An antibody Fv against ribosomal protein uL29

The surface this antibody Fv covers is a mostly helical patch of large ribosomal subunit protein uL29, from a Candidatus Woesearchaeota archaeon. It takes in two helical stretches near the N terminus, the loop between them, and a helix near the C terminus.

Target: MKKHQIKQMNSEQVEKKLFELRKELLRLNSQRASGTNIENPGAVKSIRKDIARMLTLKNNSLREVINKQ

Starting Fv: VH: QVQLQETGGGLVQPGGSMKISCVTSGFTFSDSRMSWVRQSPGKGLEWVAEINSKDLDYTTYYAPSVKGRFTVSRDDSQNMVYLQMNNLRAEDTGIYYCAQRNPFLGKMDYWGQGTTVTVSS VL: DIVLTQTPLTLPVSPGQRATISCRASQSVLLFGINFLNWYQQKPGQPPKLLVHAASKLASGVPARFSGSGSGTDFTLTIHPVEPEDFATYYCQQSVRSRTTFGGGTKLEIK

Co-folded model of the target and the binder:
Amino acid sequence: MKKHQIKQMNSEQVEKKLFELRKELLRLNSQRASGTNIENPGAVKSIRKDIARMLTLKNNSLREVINKQ
Amino acid sequence: QVQLQETGGGLVQPGGSMKISCVTSGFTFSDSRMSWVRQSPGKGLEWVAEINSKDLDYTTYYAPSVKGRFTVSRDDSQNMVYLQMNNLRAEDTGIYYCAQRNPFLGKMDYWGQGTTVTVSS
Amino acid sequence: DIVLTQTPLTLPVSPGQRATISCRASQSVLLFGINFLNWYQQKPGQPPKLLVHAASKLASGVPARFSGSGSGTDFTLTIHPVEPEDFATYYCQQSVRSRTTFGGGTKLEIK
């Protein structure tokens, strides 16, 4: 997903997408640990990047809410 | 300065149709989530419909009370959002506001002045 | 959908006193450590105006006599001291879900 698309996501969309991405990451990591061929070697990097961007959005929003009391 | 203005309200018979519009200025409309919220006398505020930006494929959401009868749409070249209302009922009577909704936090910082829709025989 | 129940429906108070308005959610609005609960003020003939977001954060230009508190399912808007311009209707909104919902409103009236 592109960075500007992630910035437009609402809290429910972020929650659902994080769940899906983490589930897929677990599946791909299980493939690597078992020694099976990885379907898409770039997929782990892409998924980690999307997770990191969503966590950045969440953390920035949380900081703004907490720090302005 | 941010401005939102609804137009197109009026009197319509039950079972009829009406399209209302909201013109916007003073913010990047193409990046915005836009919602319709209605208010009937004595009932308070009810969110009815929403349309996402192009970046989220213009996906739409509807309240159960209007799903299948109302269609929200937008024209980014004109900074406009629309609500097509079909098979109107008496309970659809009210003031219809358009509002800009913050993407992640979902708060509605900016509201129009509203347009009145009256569904009456 | 998440149902928001506001109490009381009508709250008579005198200027200078404290007003306390309750909003209870049928499901938690807490997600990512944020309470997605917002408060709006509406005066006759005007659109709603955002007062509070994230349960307790005052919107720009909102006087410090307004405060929000609560977490999860139980939330409170407090006005102290009540000023003459504060007589209006107040709504809570949950924004945790794409399908956002509002409470039924609380009308603050002069006693």

Heavy and light chain residues carry the prefixes H: and L:, numbered sequentially along each chain. Unprefixed residues, including the histidine H4, are the target's. All structures and binding changes here come from a computer model, and none is measured.

Initially the heavy chain covers the polar residues H4, Q5, Q8, N10 and Q13, while H:F104 and L:F32 lie against S11, V14 and K58. CDR-L3 meets the acidic E12 and E15, and CDR-L2 reaches V65 and K68. Each variant is built on and compared with the incumbent, the best design so far.

The first variant combines L:F32W and L:R97N, and the predicted effect is strongly negative. In the incumbent, L:F32 of CDR-L1 rests on S11, V14, E15, L18 and K58, and L:R97 of CDR-L3 forms salt bridges with E12 and E15. The variant cannot be placed reliably on the target, so crowding by the larger ring and loss of charge are only possible explanations.

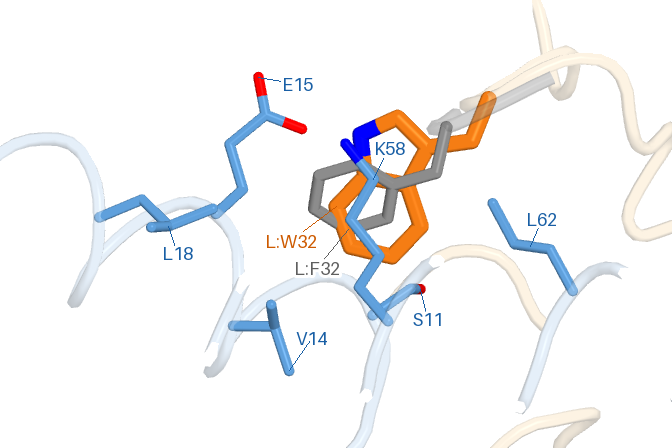
L:F32W near S11, V14, E15, L18 and K58, with the old side chain gray, the new one orange and target residues blue. Only one of the repeated predictions is pictured each time, with dashes for its possible hydrogen bonds; the text goes by what most predictions agree on, which may be fewer bonds.

Together, H:D31E, H:S32T, H:D55V and L:V96S are computed to be unfavorable. The longer H:E31 reaches H4, and H:T32 still only grazes Q8. But valine at H:55 in CDR-H2 trades hydrogen bonds to H4 and Q5 for packing, L:S96 loses the backbone bond to S11, and the L:R97 salt bridges disappear. The lost polar contacts probably outweigh the added packing.

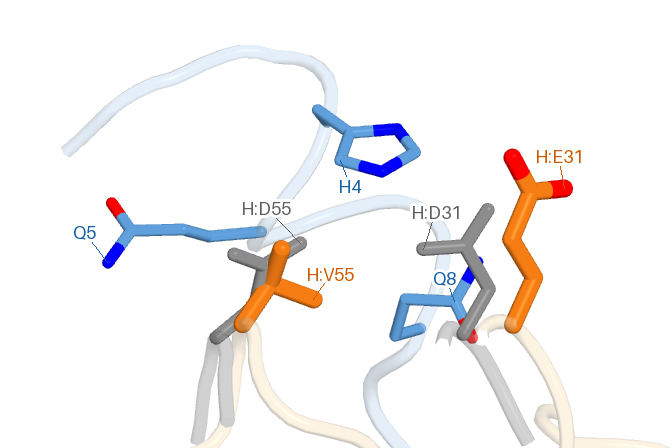
H:D55V and H:D31E beside H4, Q5 and Q8.

A variant with H:D31K, H:D55K, L:A54K and L:K57R is predicted to be severely damaging. L:K54 bonds to the S61 backbone, and L:R57 leaves V65 and K68 to pair with E64. Meanwhile H:K55 loses the hydrogen bonds to H4 and Q5, H:K31 hardly engages, and L:R97 parts from E12. So much added positive charge may suit this lysine-rich target poorly.

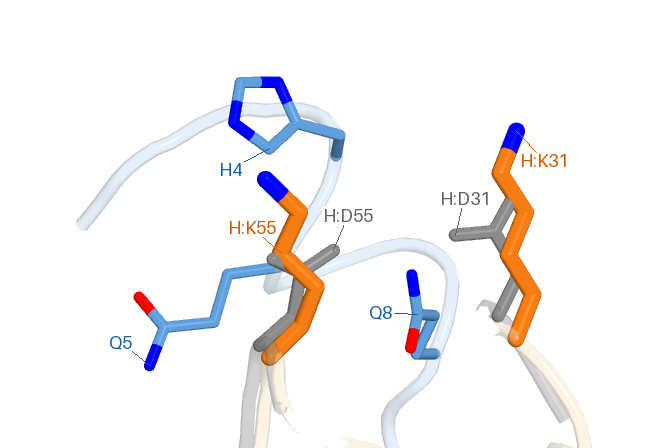
H:D55K and H:D31K beside H4, Q5 and Q8.

For H:D55N with L:R97S, the predicted effect is negative. The asparagine keeps the backbone bond to Q5 and exchanges a hydrogen bond to H4 for one to Q8. The short, neutral serine scarcely reaches E12 and cannot form salt bridges, which seems the likelier cost.

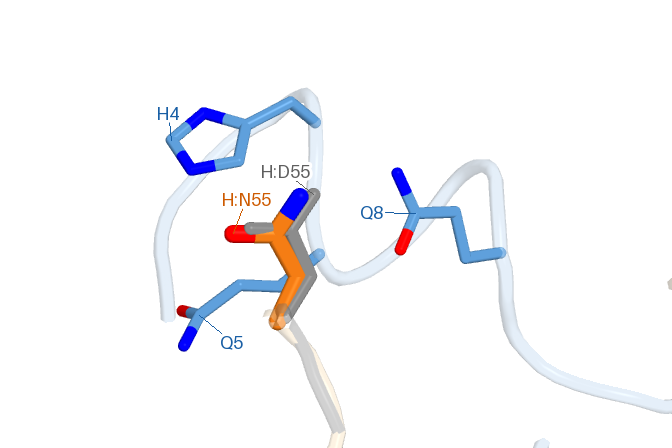
H:D55N beside H4, Q5 and Q8.

Pairing H:S53P with L:F32W is computed to be highly unfavorable. No dependable complex emerges, so there are no new contacts to read. Both variants with this tryptophan behave alike, which casts suspicion on its bulk, although proline could also distort CDR-H2 where H:S53 brushes Q8.

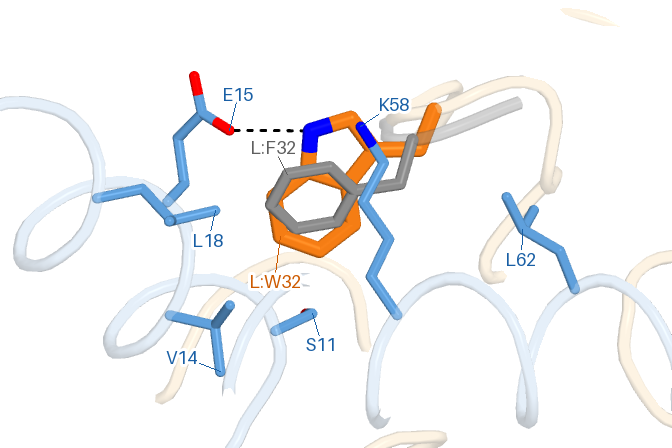
L:F32W near S11, V14, E15, L18 and K58.

H:N52D with H:P103N is predicted to be advantageous, and this variant becomes the incumbent. In CDR-H2, the asparagine only skirted Q13, whereas the aspartate, a good acceptor for a glutamine amide, hydrogen-bonds to it. H:N103 in CDR-H3 lies against Q8 as proline did. Around it, H:D31 now packs against Q8, and H:S53 and H:D55 bond to that residue. Removing proline may let the loops settle, but the two mutations cannot be separated.

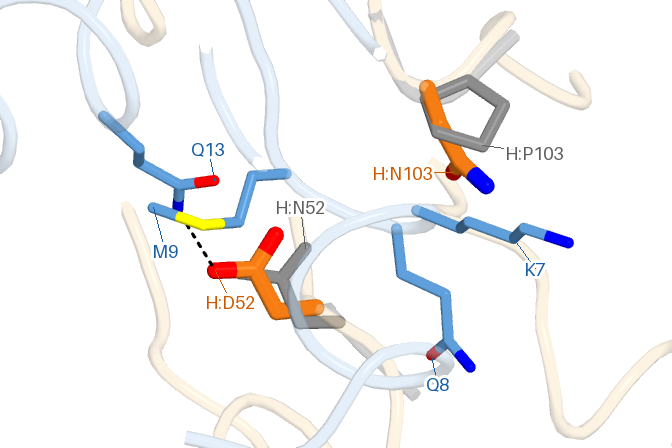
H:P103N and H:N52D with K7, Q8, M9 and Q13.

With H:L105V and L:S95N, the predicted effect is negative. Valine still meets V65, and L:95 remains marginal to S11, so the local contacts explain little. Elsewhere, H:D31 stops packing on Q8 and L:K57 loses a bond to the K68 backbone.

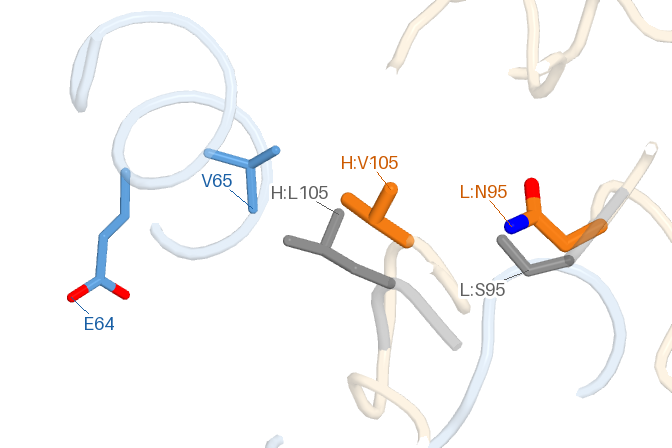
H:L105V and L:S95N, with E64 and V65 drawn from the target.

The reversion H:N103P, together with L:R97S, is computed to be unfavorable. Proline still touches Q8, but the recently gained contacts of H:D31, H:S53 and H:D55 with Q8 vanish, which suggests they depend on H:103. Serine again gives up the salt bridges to E12 and E15, so either mutation could be responsible.

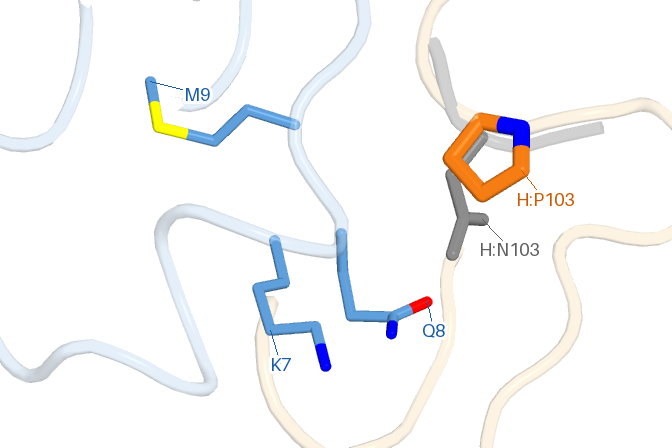
H:N103P beside K7, Q8 and M9.

The combination of H:S30T, H:N103T, H:F104Y and L:F32I is predicted to be very damaging. H:T30 drifts off the target and H:T103 stays on Q8. H:Y104 preserves the phenylalanine's packing and adds a backbone bond to S11. The conspicuous loss is at L:32, where isoleucine keeps only K58, apparently unable to cover the surface a flat ring does. L:R97 also loses its salt bridge to E12.

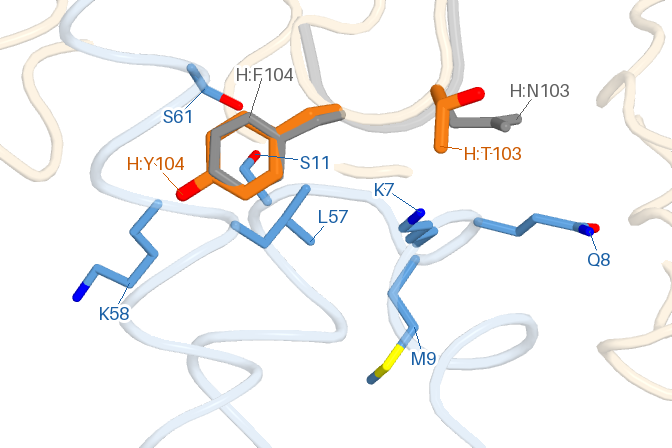
H:F104Y and H:N103T with Q8, S11, L57, K58 and S61.

L:F32H plus L:S98E has a strongly negative predicted effect. Histidine hydrogen-bonds to K58 and the S11 backbone but abandons the hydrophobic V14 and L18. Glutamate at L:98 loses the serine's side-chain bond to E12 and brings a like charge near it, and the L:R97 salt bridge to E12 breaks. Both substitutions look chemically mismatched.

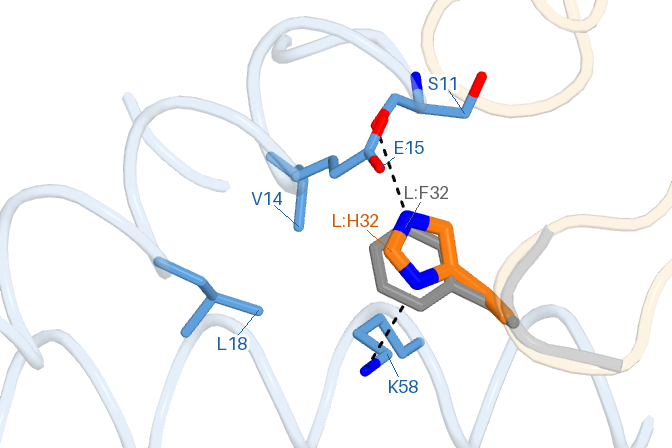
L:F32H with S11, V14, E15, L18 and K58.

The set H:R33K, H:D55G, L:K57V and L:R97K is computed to be favorable and is carried forward as the incumbent. In CDR-H1, arginine only leaned on N10, while the slimmer lysine also hydrogen-bonds to Q13 and the Q8 backbone. H:D31 gains a bond to Q8 too. The other mutations shed contacts: H:G55 retains only the backbone bond to Q5, L:V57 packs on V65 and K68 without hydrogen bonds, and L:K97 lies against E12 without a salt bridge. H:K33 is the most visible gain, though it is never tested alone.

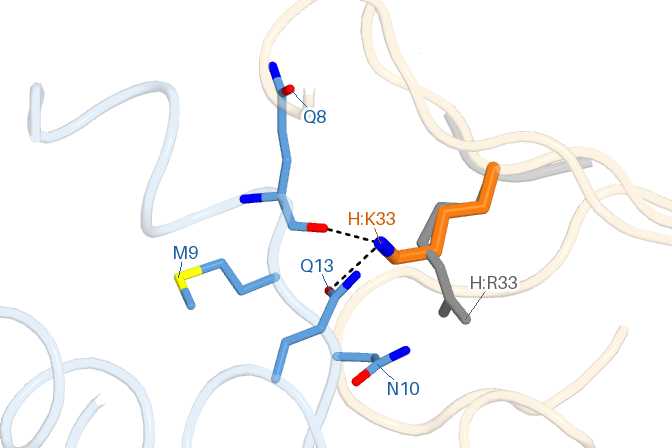
H:R33K among Q8, M9, N10 and Q13.

Changing CDR-L3 by L:K97H and L:S98K is predicted to be severely damaging. Histidine still contacts E12 but is mostly uncharged. Lysine at L:98 keeps the backbone bond to E12 and loses the side-chain bonds to N10 and E12. With both glutamate and lysine appearing in poor variants, this position seems to need a small hydroxyl side chain more than a charge.

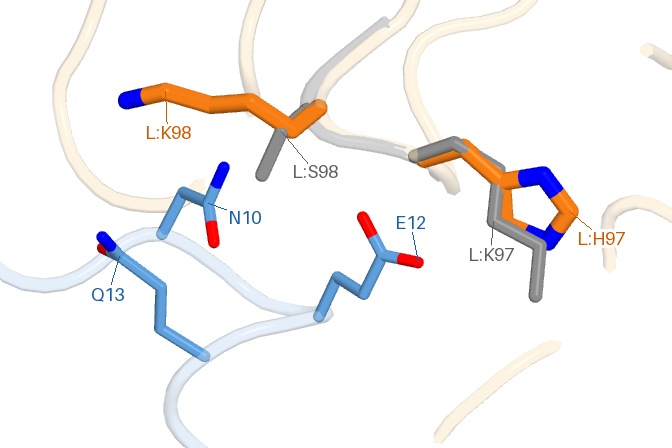
L:S98K and L:K97H beside N10, E12 and Q13.

For H:K33R, H:G55N, H:F104L and L:G33S, the predicted effect is negative. Arginine forfeits the lysine's bonds to Q8 and Q13, and leucine holds S11 and S61 but no longer reaches N10, V14 or L57. These losses plausibly outweigh the contacts H:N55 makes with H4, Q5 and Q8. L:S33, like the glycine, only skims L62.

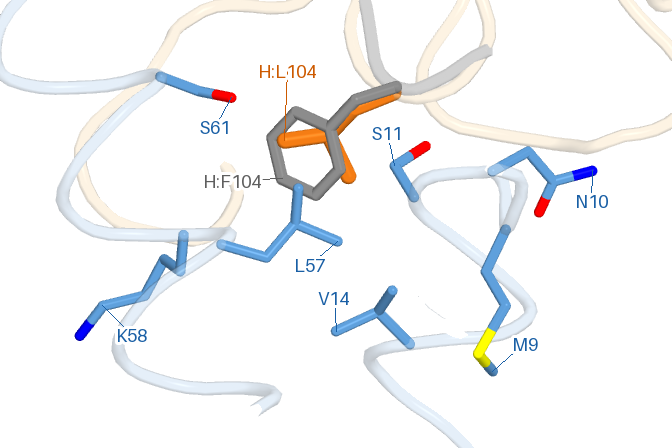
H:F104L with N10, S11, V14, L57 and S61.

H:F104Y with L:F36H is computed to be favorable, and both mutations pass into the new incumbent. Tyrosine trades contact with V14 for K58 and forms a backbone bond with S11. In CDR-L1, histidine hydrogen-bonds to S11 where phenylalanine merely packed, a sensible match for a serine. L:F32 loses contact with S11 and L18, and L:V96 its bond to S11. Since H:Y104 also appeared in a much poorer variant, its value may depend on its neighbors.

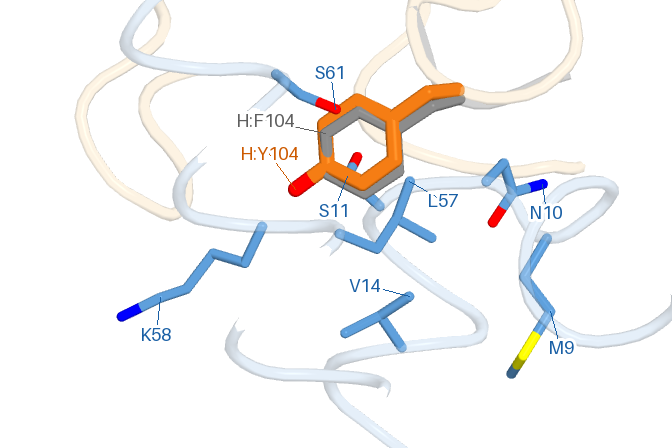
H:F104Y with N10, S11, V14, L57, K58 and S61.

In CDR-H3, H:Y104W with H:L105R is predicted to be damaging. Tryptophan regains V14 but loses the backbone bond to S11, and the bonds from L:H36 to S11 and H:N103 to N10 go too. Arginine, replacing a leucine at the edge of V65, pairs with E64 but sits near the like-charged K68. The extra bulk may disturb the hydrogen bonding around S11.

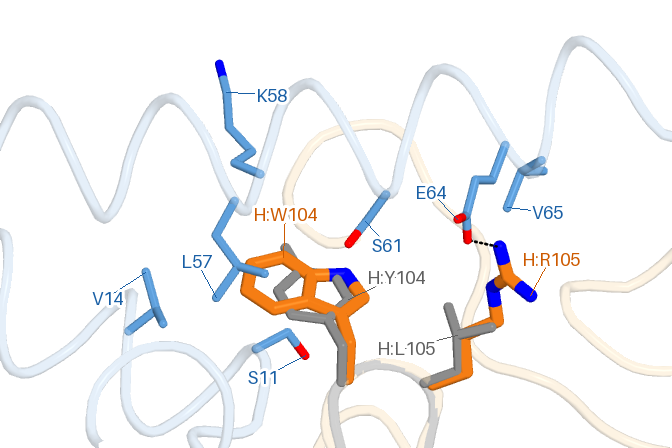
H:Y104W and H:L105R with S11, V14, K58, E64 and V65.

A variant carrying H:G55S, H:N103S, L:I34Y and L:S95D is computed to be highly unfavorable. Its position on the target is too uncertain to assign a cause. Tyrosine might crowd the spot where L:I34 fits against S61, L62 and V65, and the serines might unsettle the backbone bonds from H:G55 to Q5 and H:N103 to N10.

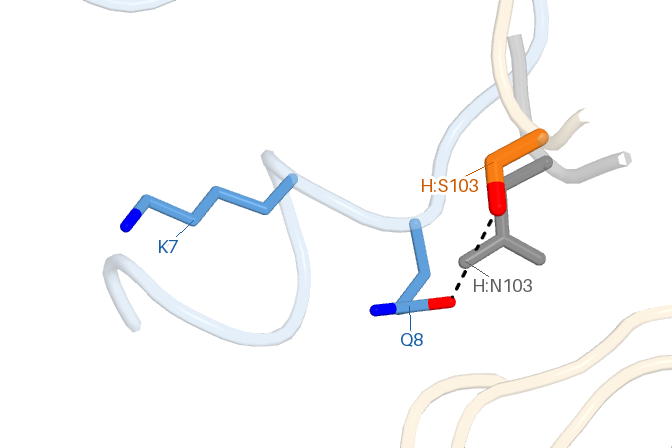
H:N103S beside K7 and Q8.

The best design overall carries H:R33K, H:N52D, H:D55G, H:P103N, H:F104Y, L:F36H, L:K57V and L:R97K. It is predicted to bind far better than the starting Fv, with a confidently modelled interface in which L:K97 does form a salt bridge to E12.

Final Fv: VH: QVQLQETGGGLVQPGGSMKISCVTSGFTFSDSKMSWVRQSPGKGLEWVAEIDSKGLDYTTYYAPSVKGRFTVSRDDSQNMVYLQMNNLRAEDTGIYYCAQRNNYLGKMDYWGQGTTVTVSS VL: DIVLTQTPLTLPVSPGQRATISCRASQSVLLFGINHLNWYQQKPGQPPKLLVHAASVLASGVPARFSGSGSGTDFTLTIHPVEPEDFATYYCQQSVKSRTTFGGGTKLEIK

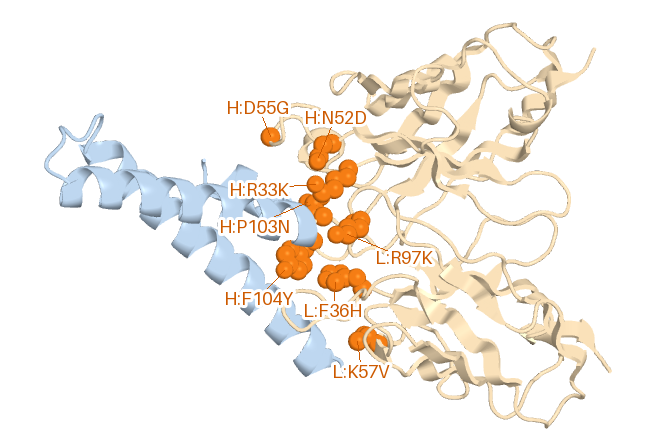
The whole final complex, with the target pale blue, the binder pale orange and the side chains that differ from the start as orange spheres.

Because mutations always come in groups, the preferences of single positions are inferences. Along Q8, N10 and Q13, the predictions favor hydrogen-bonding partners: lysine at H:33, aspartate at H:31 and H:52, serine at H:53 and asparagine at H:103. Glycine suffices at H:55. Between S11, V14 and the C-terminal helix they favor six-membered aromatic rings, tyrosine or phenylalanine at H:104 and phenylalanine at L:32, with histidine at L:36 bonding to S11. Beside E12 they favor lysine or arginine at L:97 and serine at L:98.

The predictions argue against replacing L:F32 or L:S98, since every variant that does so fares much worse. They also disfavor tryptophan or leucine at H:104, removing the charge at L:97, and adding positive charge broadly. An extra salt bridge to E64 is not enough when the contacts around Q8, S11 and E12 are disturbed.